# Nanobody design against the toxin RelE

The target is the addiction module toxin RelE from an unclassified Candidatus Aminicenantes.

Target sequence: MAYSLIWNEGVLKDLKSLDHKTARSLVDSVKSRLAGDPLGLGKPLKGIFKGLYRYRHGDYRVIFALDRADKKVIILYIRHRSEAYRER

Starting nanobody, numbered sequentially rather than by an antibody scheme: EVKLVESGGGLVQPGGSLRLSCAASGSDISDWFMGWYRQTPGKQRDLVADIIVGGLAFYGDSVKGRFTISRDNTKNTVYLQMNSLKPEDTAVYYCYGEEAGSPDYWGQGTQVTVSS

In silico complex, binder last:
């Protein structure tokens, strides 16, 4: 049961900052895996990000919102593992 | 059956421009990875340009600022606008398309020759 994907403008900016191979691999993984099983592959976030989910792909984390009623995965951010604890 | 057909190649003088087209049939390519590679004899194919999601495009270092990839989903077609052409741009240019998961389709190639 596949969800439709919505790519927020902020995540397009994040993707643009990556090298081509990495950006393509992340987008491929989101389309071919996450969209098919966002509840199984996504991990709920806590704290100020409560209500959002995290999908791990290699050294990167894809932050998304899930609209179960309309079956949409809204891709919000991509962050490198090392950047999760740094300001900017 | 999906087919990719390139057109627009040819002979052009240095500093000139060409626009390559890649028309797709047999499937809607709106959500595909679409792009262009080029190859000279004896060398590996080099990335020229790639659209991976929405309007987000990547370019090879040697063509940045000179080439522009675009997509017209109403015509199921991808374009490569090549400006300020140089002799080192001489190559066979291949359109490719991939639905997520693996590269699936390549065109037959179109020759671009930049020479006086």

All structures and binding outcomes here are computed predictions, and none has been measured experimentally.

## I52V

Binder residue I52, in CDR2, rests against A23 and R24 on a target helix, and valine shortens it by one carbon. The mutant is expected to be a stronger binder than the starting design and becomes the running best. V52 keeps the contact with R24 and meets target V27 in place of A23. The smaller branched side chain probably fits the helix surface more comfortably while staying hydrophobic.

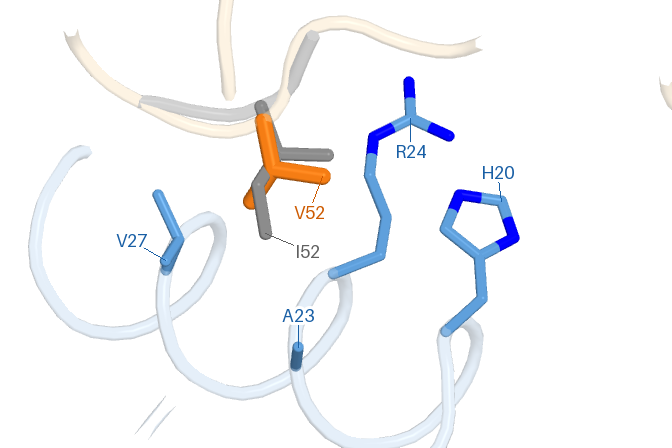
I52V beside target H20, A23, R24 and V27, with the old side chain gray, the new one orange and target residues blue. Dashes in these pictures mark polar contacts in a single prediction; the text follows the consensus of the predictions, so the two can differ.

## Y96W

In the running best, Y96 of the binder's CDR3 only grazes target R24. With tryptophan here, the nanobody is expected to be a weaker binder, so tyrosine stays. W96 lies against R24, but binder V52 loses its own contact with that arginine. The larger ring may disturb how R24 sits among the surrounding binder residues.

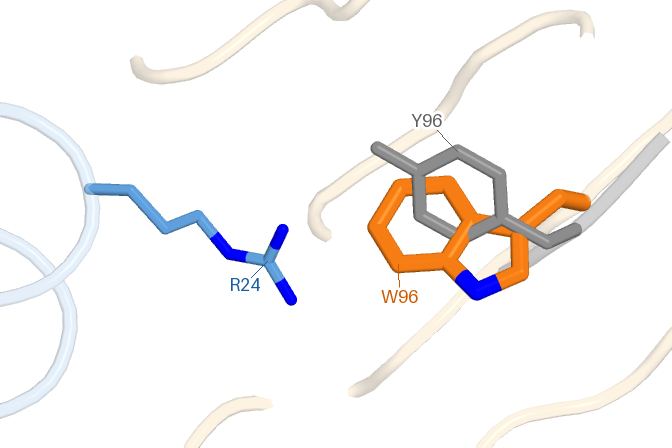
Y96W with target R24.

## V52Q

Binder V52, which touches target R24 and V27, gives way to a longer, polar glutamine. The mutant is expected to be a much weaker binder and is set aside. No reliable bound arrangement emerges, so its contacts are unknown. An amide is plausibly a poor partner for the nonpolar surface around V27.

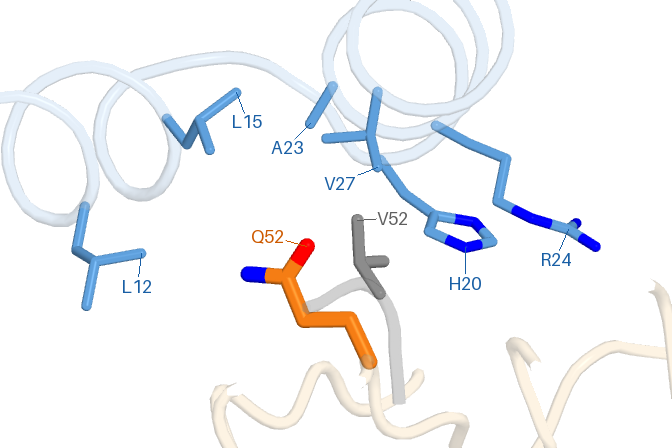
V52Q overlaid on the earlier design's pose, with target L12, L15, H20, A23, R24 and V27.

## D50T

D50, in the binder's CDR2, forms a salt bridge with target R24 and both touches and hydrogen-bonds to target H20. Threonine is expected to make a far weaker binder, and D50 is retained. The model cannot place this mutant on the target with confidence. A neutral hydroxyl cannot form the salt bridge, which suggests that the carboxylate is an important anchor.

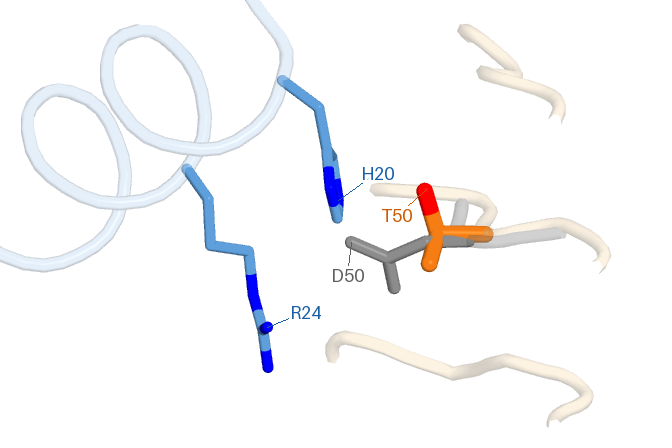
D50T overlaid on the earlier design's pose, with target H20 and R24.

## L56D

The binder's L56, also in CDR2, lies against the target's helical residues L15 and K16. With aspartate in its place, a much weaker binder is expected, and the running best stands. The predicted docking becomes uncertain. Although an acid could in principle pair with K16, this spot more likely needs a hydrophobic group to cover L15 and the lysine's carbon chain.

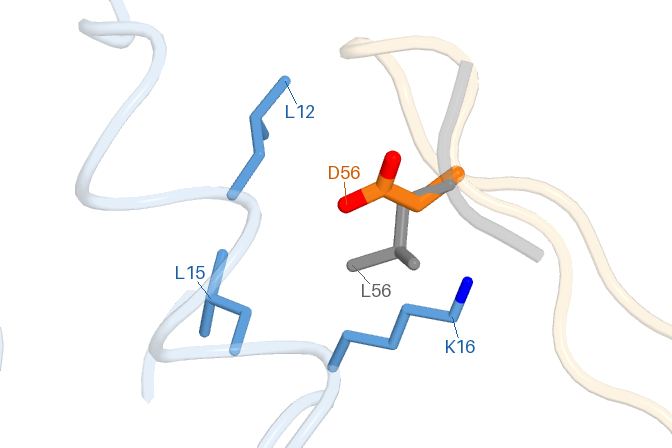
L56D overlaid on the earlier design's pose, with target L12, L15 and K16.

## V52S

This replacement puts a small, polar serine where binder V52 meets target R24 and V27. It is expected to give a far weaker binder, so valine remains. As with glutamine, there is no dependable model of the complex. Since short and long polar side chains both fare badly, the advantage of valine over isoleucine probably depends on keeping a nonpolar surface as well as on size.

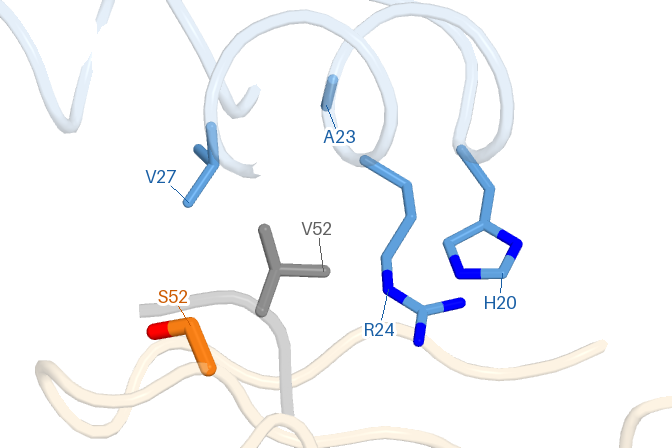
V52S overlaid on the earlier design's pose, with target H20, A23, R24 and V27.

## F58W

F58 in the binder's CDR2 sets its ring against target H20 and A23. The tryptophan mutant is expected to be a much weaker binder and is not kept. W58 still touches both residues and also reaches target L15, so the contacts alone do not explain the drop. The double ring may be too bulky to sit here without strain.

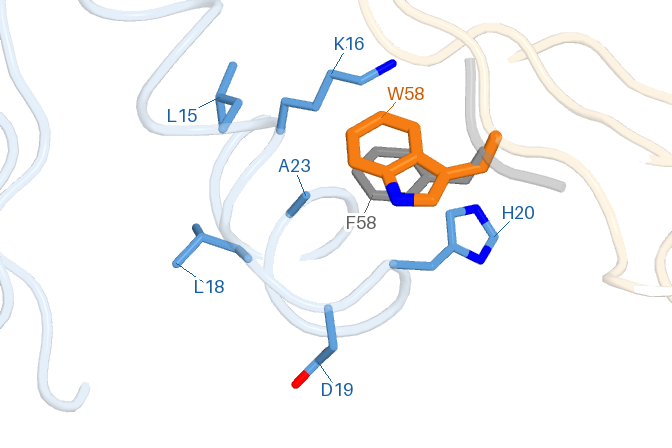
F58W with target L15, K16, L18, D19, H20 and A23.

## E98Q

Binder E98, in CDR3, makes a salt bridge with target R24 but also lies near the negatively charged target D28. Glutamine has nearly the same shape without the charge. This mutant is expected to be a stronger binder, and Q98 joins V52 in the running best. Q98 hydrogen-bonds to R24, and the like-charge pairing with D28 is gone. Relieving that repulsion apparently outweighs giving up the salt bridge.

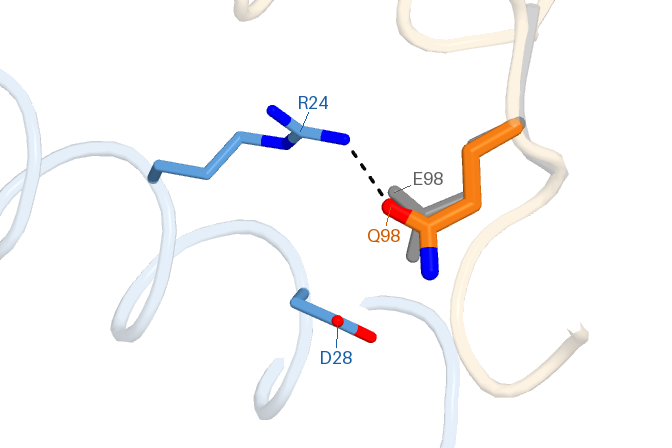
E98Q with target R24 and D28.

## V52E

Glutamate replaces binder V52, bringing a negative charge to the position that touches target R24 and V27. A far weaker binder is expected, and the replacement is dropped. The prediction settles on no trustworthy binding mode. Any attraction to R24 seems unable to repay the cost of putting a charge against V27, in line with the other polar replacements here.

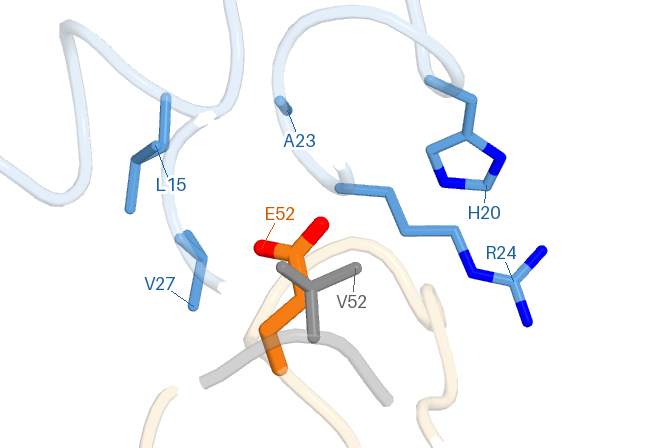
V52E overlaid on the earlier design's pose, with target L15, H20, A23, R24 and V27.

## Y96W alongside Q98

With Q98 present, binder Y96 leans on target R24 and hydrogen-bonds to it. Tryptophan in this setting is expected to yield a weaker binder, leaving the running best unchanged. W96 touches R24 without the hydrogen bond, and binder Q98 loses its bond to R24 too. In both backgrounds, then, tryptophan costs another binder residue its contact with the arginine, which points to crowding.

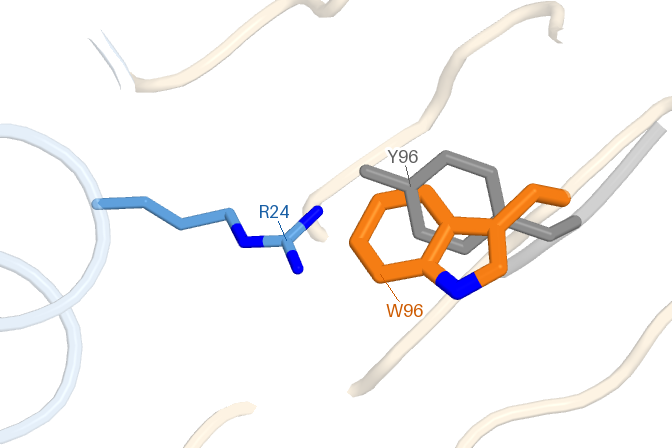
Y96W in the Q98 background, with target R24.

## F33S

The ring of F33, in the binder's CDR1, spans target R24, V27 and D28. Cut back to serine, the mutant is expected to be a weaker binder, and F33 stays. S33 makes only glancing contact with R24, while binder A100 picks up target S32. That addition evidently does not make up for uncovering the middle of the helix face.

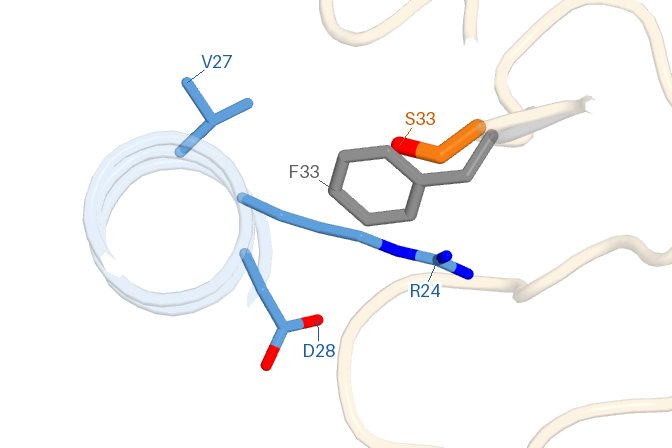
F33S with target R24, V27 and D28.

## Y96F

Phenylalanine removes the hydroxyl from binder Y96, which touches and hydrogen-bonds to target R24. The mutant is expected to bind about as well as the running best, which keeps tyrosine. F96 still lies against R24, with no hydrogen bond. That bond therefore seems to add little, and tryptophan's penalty more likely comes from its bulk.

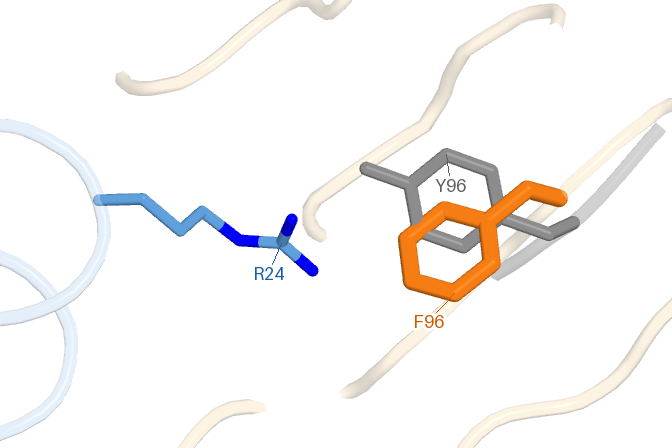
Y96F with target R24.

## F58Y

Tyrosine adds a hydroxyl to binder F58, the ring that meets target H20 and A23. Predicted binding is essentially unchanged, and F58 is retained. Y58 preserves both contacts and hydrogen-bonds to the backbone of target L15. The bond may do no more than repay the hydroxyl's lost contact with water. The site appears to accept either single ring, unlike tryptophan's double ring.

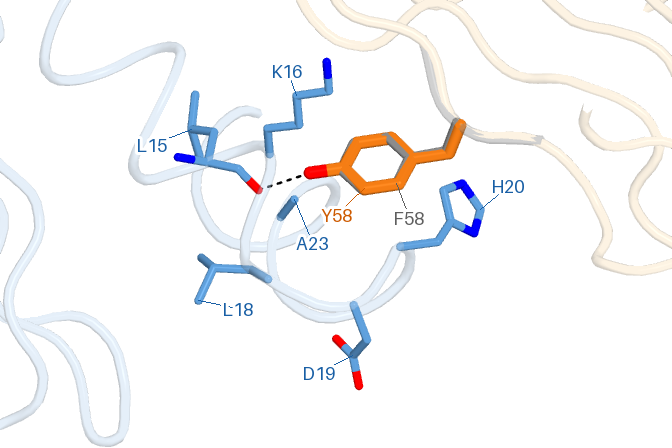
F58Y with target L15, K16, L18, D19, H20 and A23.

## G54P

G54, in the binder's CDR2, has no consistent contact with the target. The proline mutant is expected to be a stronger binder and becomes the running best, carrying V52 and Q98 with it. P54 only brushes target W7 and L12, but the neighboring binder V53 now reaches target L15. Proline restricts the backbone, so it may help by holding the loop in a shape that suits this hydrophobic patch.

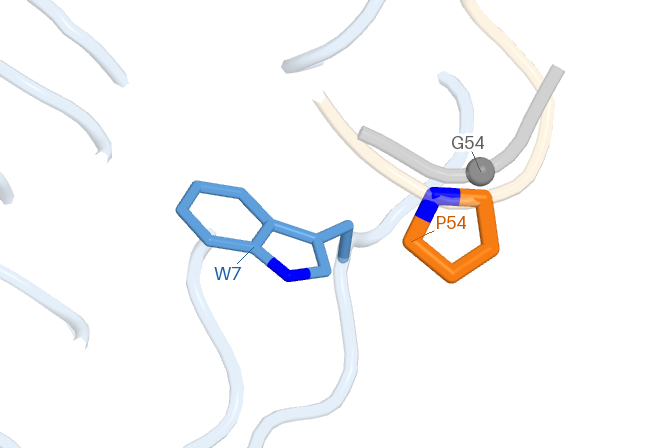
G54P with target W7.

## A100T

Binder A100, in CDR3, sits against target D28 and K31. With the larger, branched threonine, the nanobody is expected to be a weaker binder, so alanine remains. T100 keeps those contacts and extends to target S32, which does not explain the loss. The loop may simply lie against the helix more easily with a small side chain.

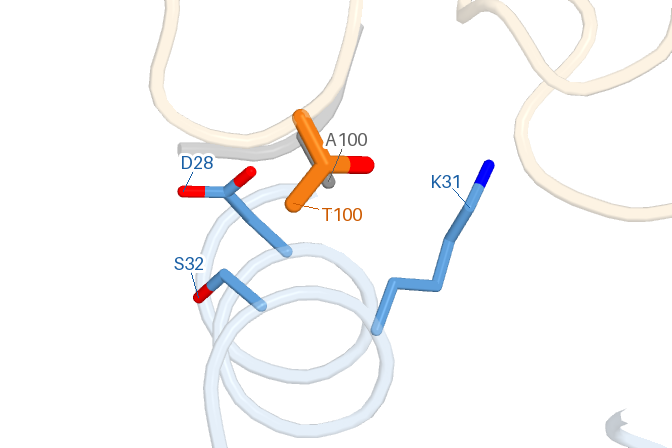
A100T with target D28, K31 and S32.

## Q98D

Binder Q98 hydrogen-bonds to target R24, and aspartate puts a negative charge here on a shorter side chain. The mutant is expected to be a weaker binder and is not carried forward. D98 forms a salt bridge with R24 but sits close to target D28, and binder G101 loses its backbone hydrogen bond to D28. Both acids fare worse than glutamine, which suggests that repulsion from D28 offsets the attraction to R24.

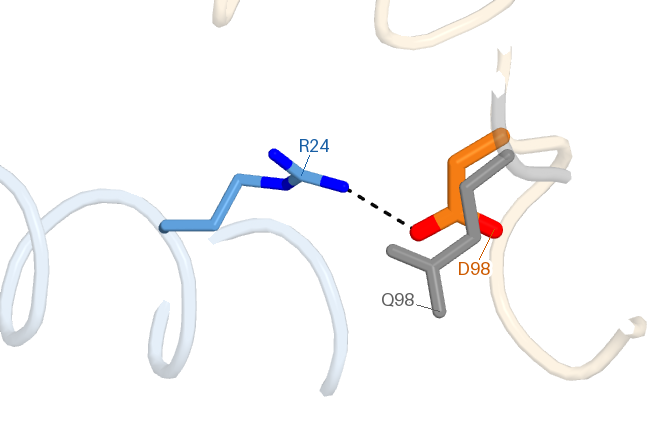
Q98D with target R24.

## The overall best design

The best design combines I52V, G54P and E98Q. It is expected to be a much stronger binder than the starting nanobody, and its interface is predicted with confidence.

Final sequence: EVKLVESGGGLVQPGGSLRLSCAASGSDISDWFMGWYRQTPGKQRDLVADIVVPGLAFYGDSVKGRFTISRDNTKNTVYLQMNSLKPEDTAVYYCYGQEAGSPDYWGQGTQVTVSS

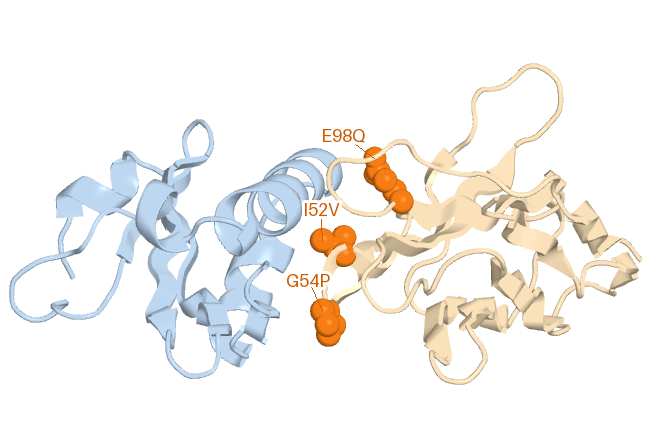
The whole final complex, with the target pale blue, the binder pale orange and the side chains that differ from the start shown as orange spheres.

## What the predictions favor against RelE

The modelled interface centers on the target's helical surface from H20 to K31, especially R24. The predictions favor an aspartate at binder position 50 to engage H20 and R24, and a neutral hydrogen-bonding glutamine at 98, where an acid comes too near target D28. An aromatic ring at binder position 33 covers target R24, V27 and D28. Phenylalanine or tyrosine suits binder positions 58 and 96.

Toward target W7, L15 and V27, the predictions favor a hydrophobic CDR2, with valine at 52, leucine at 56 and proline at 54, which may steady the loop. At the other end, alanine is preferred to threonine at binder position 100. Binder V53 and framework L47 also touch the target, and binder D31 and G101 make backbone hydrogen bonds to target K31 and D28, respectively, but none of these was varied.

The predictions argue against polar or charged side chains at binder position 52, an acid at 56 or 98, tryptophan at 58 or 96, and giving up D50 or the ring of F33. An extra contact or salt bridge is not enough in itself to improve predicted binding, since its worth appears to depend on the space and charges around it.